Student: The target is the DnaK suppressor protein from Gammaproteobacteria, with this sequence: MLTQEQLLAMSEEDYMNDQQLEFFHNLLVNMKQEIREQIETAREEIGKIEYEADELDKASQEEERRLQLRFLDRQTKLLPKIDEALKRIEDGEFGFCEVTGEPITVPRLLARPTATLCAEEKIRQEQQERNYRDN

The starting minibinder is: SEEEEAALAEVREIMEEAERLLEEAESGGGDPREIKDEIQRLSNRAYIIAREFLDEDQKREVYKFLFDIRKELRRLMAQ

Co-folded model of the target and the binder:
Amino acid sequence: MLTQEQLLAMSEEDYMNDQQLEFFHNLLVNMKQEIREQIETAREEIGKIEYEADELDKASQEEERRLQLRFLDRQTKLLPKIDEALKRIEDGEFGFCEVTGEPITVPRLLARPTATLCAEEKIRQEQQERNYRDN
Amino acid sequence: SEEEEAALAEVREIMEEAERLLEEAESGGGDPREIKDEIQRLSNRAYIIAREFLDEDQKREVYKFLFDIRKELRRLMAQ
Repeated sequence: MLTQEQLLAMSEEDYMNDQQLEFFHNLLVNMKQEIREQIETAREEIGKIEYEADELDKASQEEERRLQLRFLDRQTKLLPKIDEALKRIEDGEFGFCEVTGEPITVPRLLARPTATLCAEEKIRQEQQERNYRDN
Repeated sequence: SEEEEAALAEVREIMEEAERLLEEAESGGGDPREIKDEIQRLSNRAYIIAREFLDEDQKREVYKFLFDIRKELRRLMAQ
């Protein structure tokens, strides 16, 4: 299986060949498992906060609870995005912009494996959303 | 320029070959998996050429054409 260095060194003609797709599939599966573990750990930590009842500790416990709940919400929302990326690998769509068909690129996918838009299209959509809101 | 004209000609040849390979898959000729791999390799070569030598309208046409070919091949292989 490819290392990240080997992936980055591959010819652009090899973009999203079976070796690269296997790399990202394994990356996504590992991310999914790590996120599941983080969710479980966060739920355990929240349970411990509820167990430690003390008047002076309530404000500190509530702030820690809020941080853990925010983290839990963020991580939970990543799971369906990972499943969608895995489906895009199965469907032969992974690595290409869903709007333009342009390659997303390996560096962008390494930073954000769930990306479905090339950088140019992402920027264009963010500008349209800002312009619409300002009007 | 001579380089831009040669690049456009090469991209056209690539697009024509990808279309012939799709037609081969539609007729049941050849190994569908080998055809998929070759279309992907041709597409990647076209993307490299288009990025370096073609204007934005030409690049968009190339991207769209090859995207549609890959989509149709995927439909065929799912049957």

All structures and effects on binding here come from computed models of the complex, not from measurement.

What happens if the binder's Arg51 goes to Val and its Arg74 to Gln?

Tutor: The design is about as likely to bind as before, by the model. These positions lie in helices 2 and 3, but neither version is placed reliably on the target, so there are no contacts to compare. The start remains the parent sequence.

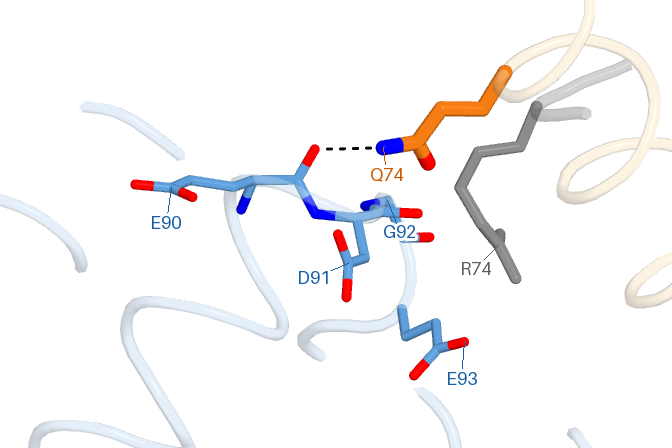
Arg74 to Gln near target Glu90, Asp91, Gly92 and Glu93, with the old side chain gray, the new one orange and target residues blue. Dashes in these pictures mark polar contacts in a single prediction; the text follows the consensus of the predictions, so the two can differ.

Student: What about Gln40 to Asn, in helix 2?

Tutor: This is expected to be a much stronger binder, and it becomes the parent sequence. The complex now has a well-defined arrangement, with Asn40 hydrogen bonding to the backbone of target Tyr15. Asn keeps the amide but is one methylene shorter, which probably sets it at a better distance from that backbone.

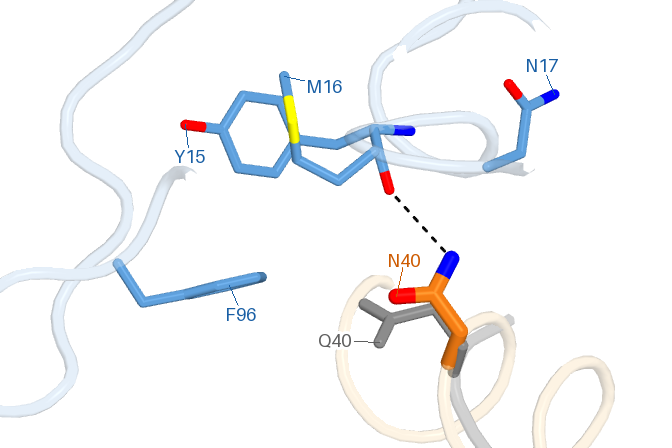
Gln40 to Asn beside target Tyr15, Met16, Asn17 and Phe96.

Student: And Asn44 to Phe with Phe67 to Arg?

Tutor: Binding becomes far less likely, by the model. In the parent sequence, Asn44 in helix 2 rests against target Glu13 and Tyr15 and hydrogen bonds to their backbones, while Phe67 in helix 3 lies on target Glu93, Phe96 and Gly101. The new design has no dependable placement. Phe cannot make Asn's hydrogen bonds, but either change could be responsible.

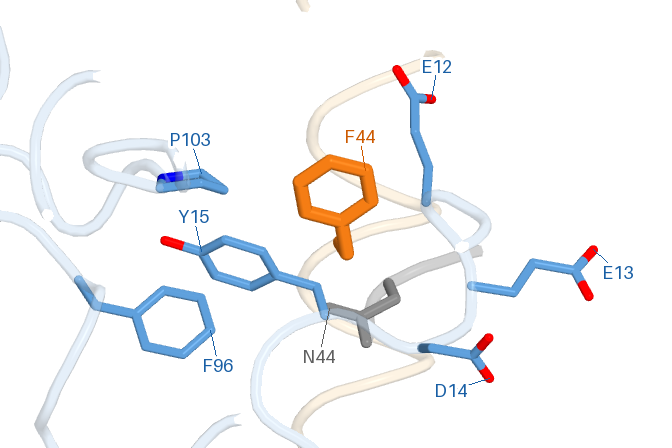
Asn44 to Phe near target Glu13, Tyr15 and Phe96.

Student: How does Asp37 to Phe with Arg51 to Gln fare?

Tutor: A weaker binder is expected. In helix 2, Phe37 removes a negative charge near target Asp18 but finds no lasting contact. Arg51 had a salt bridge to target Glu12, whereas Gln51 only grazes target Glu102. Binder Arg45 also loses its bridge to target Glu13. These lost charge pairs may outweigh a new contact between binder Arg74 and target Glu90.

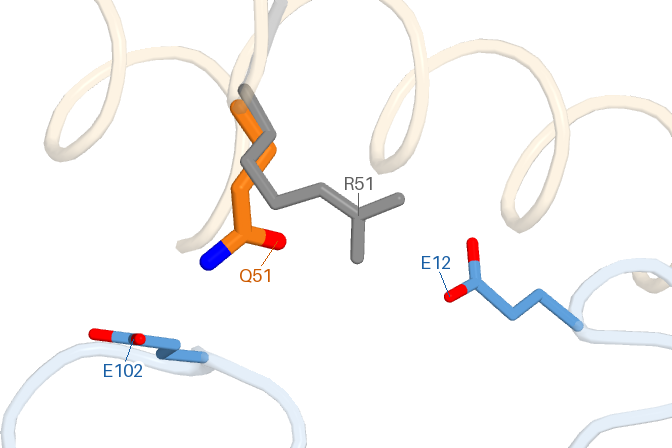
Arg51 to Gln with target Glu12 and Glu102.

Student: What of Asp37 to Glu with Asn44 to Pro?

Tutor: By the model, it is much less likely to bind. Glu37 has no stable partner, and Pro44 touches target Glu13 without Asn's hydrogen bonds. The binder shifts: its Asn40 loses the bond to target Tyr15, and its Lys36 leaves target Asp18 for Asp91 and Gly92. Proline cannot donate a hydrogen bond and may also distort helix 2.

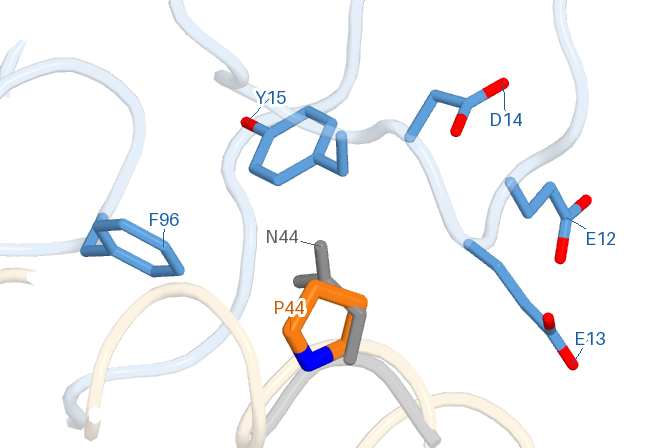
Asn44 to Pro beside target Glu13, Asp14 and Tyr15.

Student: Suppose the only change is Phe67 to Tyr?

Tutor: Expected binding is about the same, so the parent sequence stays. Tyr covers the same target residues, Glu93, Phe96 and Gly101, although binder Arg45 loses its salt bridge. The added hydroxyl seems tolerated without offering anything.

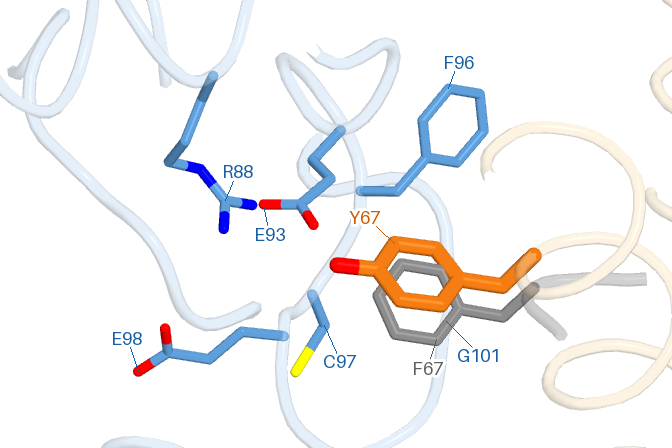
Phe67 to Tyr with target Glu93, Phe96 and Gly101.

Student: And Asp37 to His with Tyr63 to Lys?

Tutor: That design is far less likely to bind, by the model. Tyr63 in helix 3 lay against target Gly101 and Glu102, and now no reliable complex emerges. A flexible, charged Lys may be a poor substitute for a flat ring against this loop, though His37 could contribute.

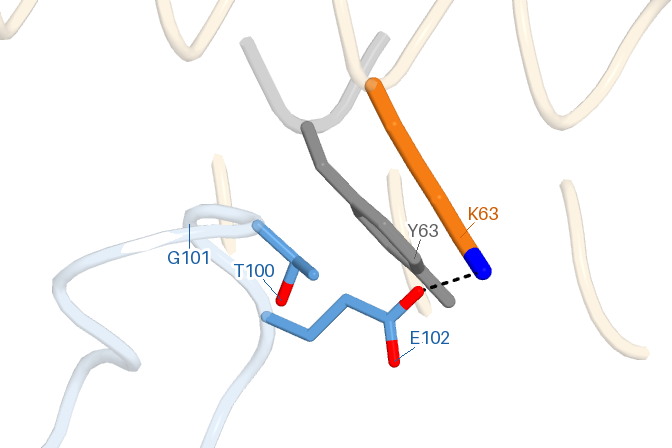
Tyr63 to Lys near target Thr100, Gly101 and Glu102.

Student: What about Asp37 to Gln with Tyr63 to Leu?

Tutor: The model makes binding much less likely here too, again with no settled placement. Hydrophobicity alone may not replace the ring against target Gly101, where the lack of a side chain exposes backbone. Both designs also alter position 37, however, so Tyr63's role is an inference.

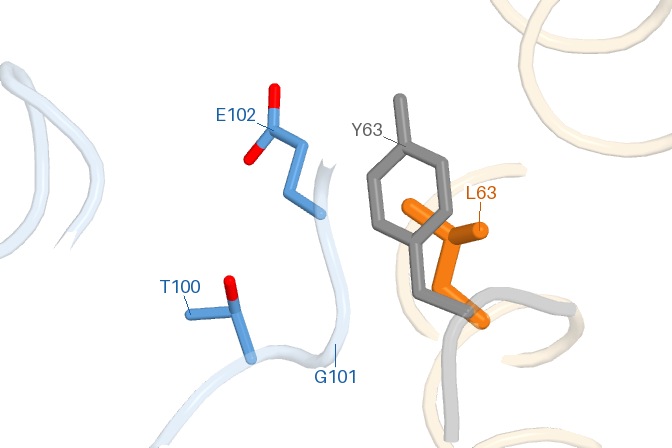
Tyr63 to Leu near target Thr100, Gly101 and Glu102.

Student: How about Arg60 to Asp with Phe67 to His, both in helix 3?

Tutor: It is expected to be a weaker binder. Arg60 only brushed target Thr100, and Asp60 holds no contact, though binder Tyr63 now reaches that threonine. The smaller, more polar His67 keeps just a light touch on target Glu93. Reduced packing may matter, as may another acid facing an acidic site.

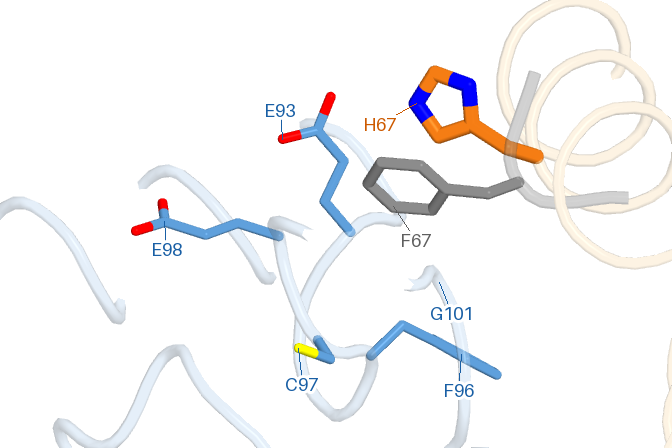
Phe67 to His with target Glu93, Phe96 and Gly101.

Student: And Asn44 to Phe with Lys71 to Arg?

Tutor: Binding is far less likely, by the model, and the binder has no clear position. Lys71 in helix 3 scarcely reached target Glu93, and Arg keeps its charge. Suspicion therefore falls on bulky Phe44, which gives up the backbone hydrogen bonds, although that change never appears alone.

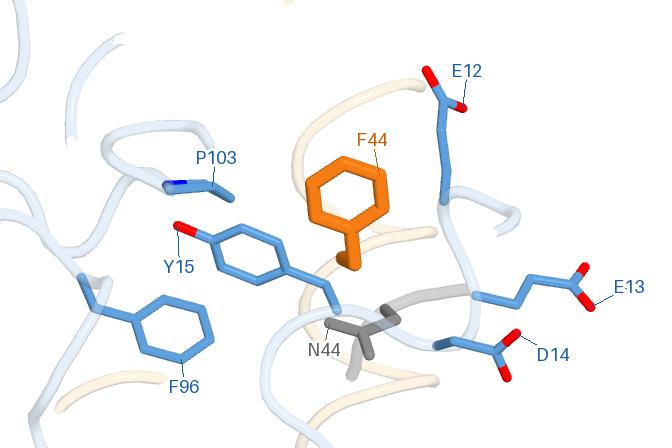
Asn44 to Phe beside target Glu13, Tyr15 and Pro103.

Student: What does Phe67 to His with Arg70 to Leu do?

Tutor: The expectation is a weaker binder. His67 retains target Phe96 but loses Glu93 and Gly101. Arg70, a turn along helix 3, also leaned on target Phe96, and Leu70 makes no persistent contact. Thinner coverage of this patch is a plausible cause.

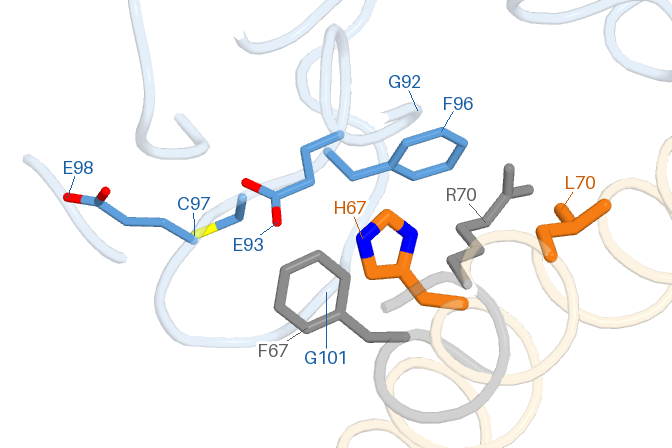
Phe67 to His and Arg70 to Leu near target Glu93, Phe96 and Gly101.

Student: And Tyr47 to Leu by itself?

Tutor: This is expected to be a much weaker binder. Tyr47 in helix 2 sits against target Phe96 and Pro103, which Leu hardly reaches, and binder Phe67 also loses target Gly101. This hydrophobic patch seems to need the length and broad face of the ring.

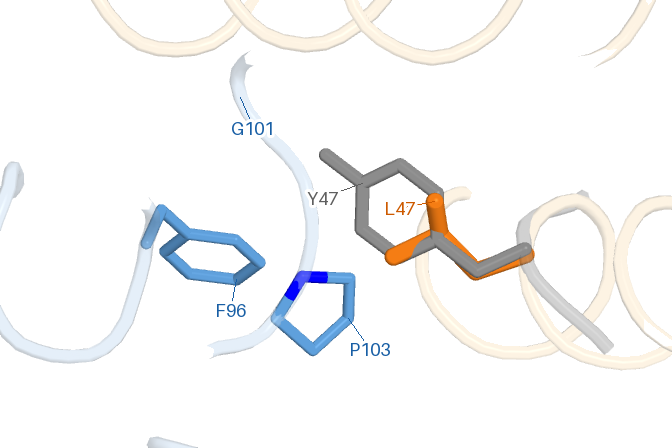
Tyr47 to Leu with target Phe96, Gly101 and Pro103.

Student: What about Arg70 to Glu?

Tutor: A far weaker binder is expected. Arg70's packing against target Phe96 dwindles to a glancing contact, and binder Arg45 loses its bridge to target Glu13. A long, positive side chain probably suits an aromatic ring in acidic surroundings better than a shorter, negative one.

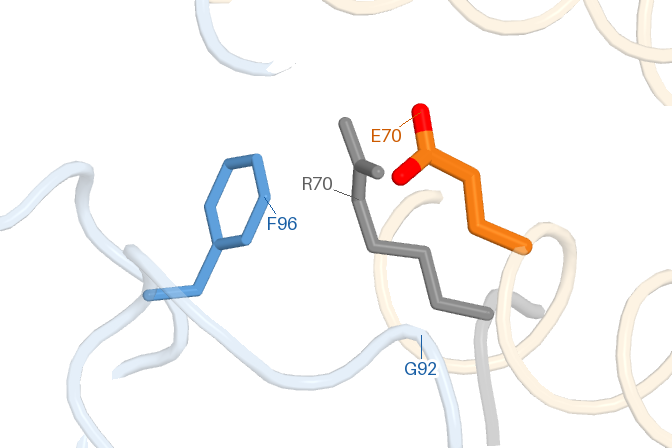
Arg70 to Glu beside target Gly92 and Phe96.

Student: And Asp37 to Val with Arg41 to Gln, in helix 2?

Tutor: The design is less likely to bind, by the model. Val37 removes the like charge near target Asp18 but gains no partner, and position 41 skims target Glu13 either way. Binder Arg45's bridge disappears, but it also did with Tyr67 at no evident cost, so the contacts leave this result unexplained.

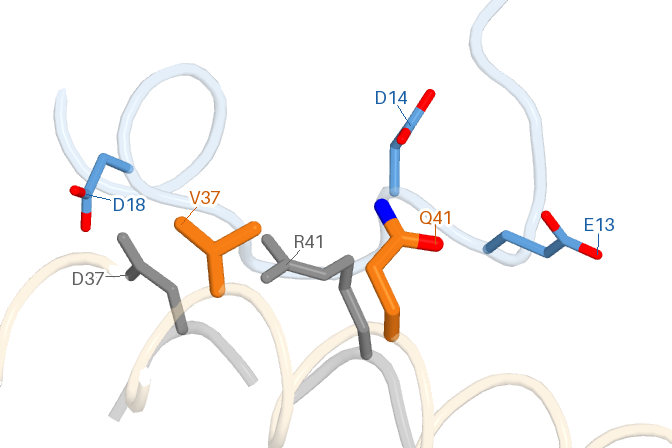
Asp37 to Val and Arg41 to Gln near target Glu13, Asp14 and Asp18.

Student: How does Gly29 to Glu with Arg74 to Val fare?

Tutor: It is expected to be a much stronger binder, and both changes join Asn40 in the parent sequence. Arg74 touched target Asp91 and formed a salt bridge with Glu93. Val74 gives up the bridge and nestles against target Asp91 and Gly92, perhaps because a compact side chain fits better there. Position 29, in a loop, has no stable target contact before or after, but could act indirectly, so the credit cannot be assigned.

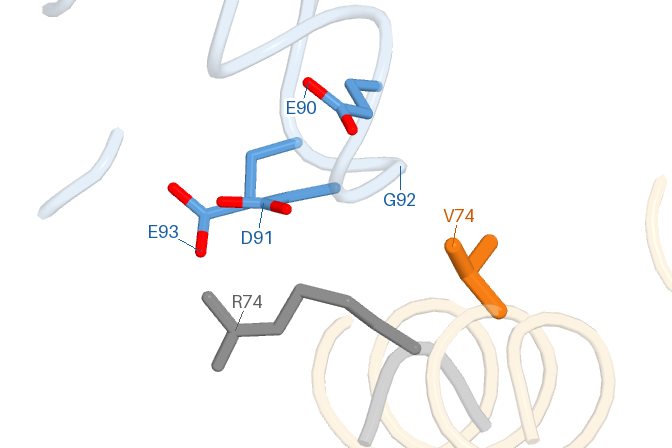
Arg74 to Val with target Asp91, Gly92 and Glu93.

Student: What happens with Phe67 to Val?

Tutor: That gives a design expected to bind more weakly. Val67 keeps target Gly101 but loses Glu93 and Phe96, and binder Val74 slips off target Gly92, while binder Lys71 gains a salt bridge to target Glu93. Lost packing may contribute, or Val's branched shape may sit poorly at this point in the helix.

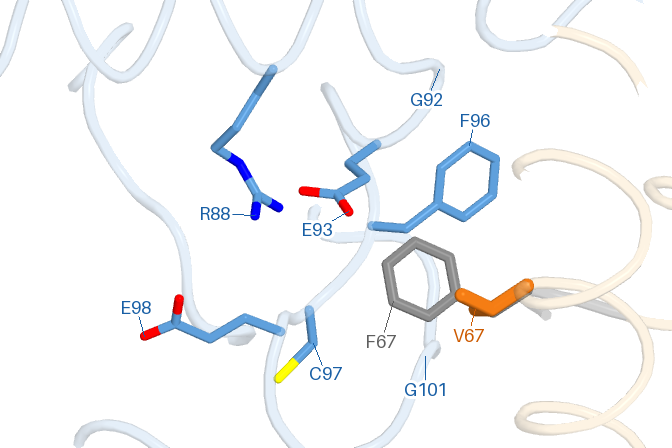
Phe67 to Val near target Glu93, Phe96 and Gly101.

Student: And Glu24 to Met with Phe67 to Ala?

Tutor: Binding is about equally likely, by the model, and neither change is kept. Position 24 in helix 1 holds no target contact either way, and Ala67 loses all the ring's contacts. Binder Val74 again leaves target Gly92, but binder Arg70 now hydrogen bonds to that glycine's backbone, and binder Glu56 is no longer near the like charge of target Glu120. These adjustments may compensate, so lost ring contacts alone cannot explain the Val67 result.

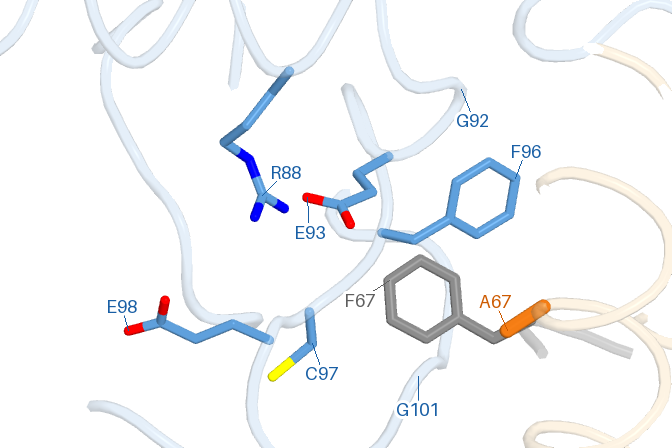
Phe67 to Ala near target Gly92, Glu93, Phe96 and Gly101.

Student: What about Ala7 to Gly with Asp57 to Pro?

Tutor: It is expected to be neither stronger nor weaker, and the parent sequence stands. These positions, in helices 1 and 3, have no lasting target contact in either form. Gly and Pro can destabilize helices, but no penalty is apparent here.

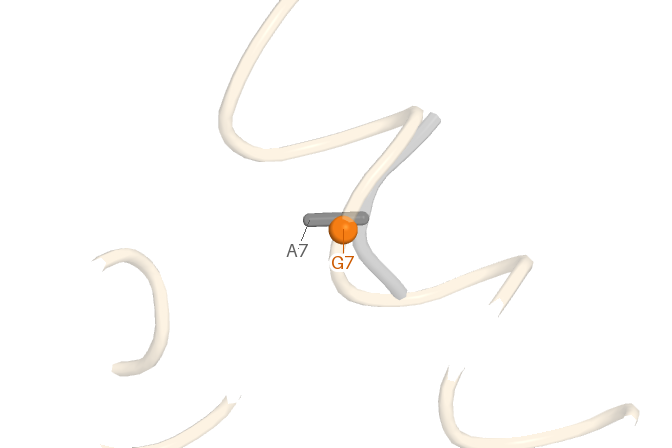
Ala7 to Gly, with no target residue close enough to draw.

Student: And Ala6 to Gln with Glu24 to Met?

Tutor: By the model, the likelihood of binding is essentially unchanged, so these are not kept. Both lie in helix 1, and neither the old nor the new side chains engage the target, which probably explains it.

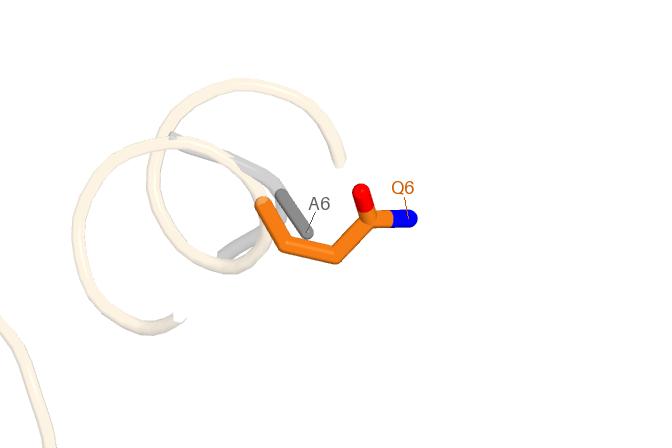
Ala6 to Gln, with no target residue near enough to show.

Student: Which design is best overall?

Tutor: The one carrying Gly29 to Glu, Gln40 to Asn and Arg74 to Val. Its interface is confidently predicted, and it is expected to be a far stronger binder than the start: SEEEEAALAEVREIMEEAERLLEEAESGEGDPREIKDEINRLSNRAYIIAREFLDEDQKREVYKFLFDIRKELVRLMAQ

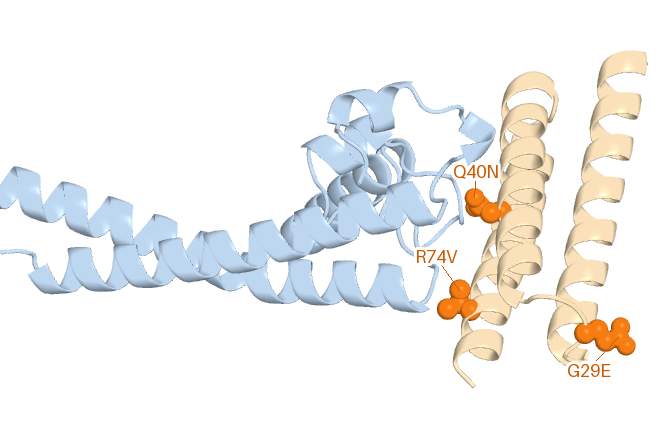
The whole final complex, with the target pale blue, the binder pale orange and side chains that differ from the start as orange spheres.

Student: So what does this target want from a binder?

Tutor: The predictions favor an interface built from helices 2 and 3. Short amides, Asn40 and Asn44, bond to the target's backbone at Tyr15 and, for Asn44, Glu13. Aromatic Tyr47 and long, positive Arg70 cover target Phe96, and single changes support both. Tyr63 lies along target Gly101 to Pro103, and compact Val74 meets target Asp91 and Gly92, though their evidence comes from paired changes, with Glu29 accompanying Val74. Position 67 accepts Phe or Tyr, and even Ala alongside Met24.

Around these, positive side chains match the acidic surface: binder Arg33 and Lys36 pair with target Asp18, Arg45 with target Glu13, and Arg51 with target Glu12.

The predictions disfavor Gln40, Leu47, Val67 and Glu70 in the binder and, less certainly, His67 or replacing Asn44, Arg51 or Tyr63. No design that replaces binder Asp37 improves, despite its like-charged neighbor, though each carries a second change that could mask a benefit.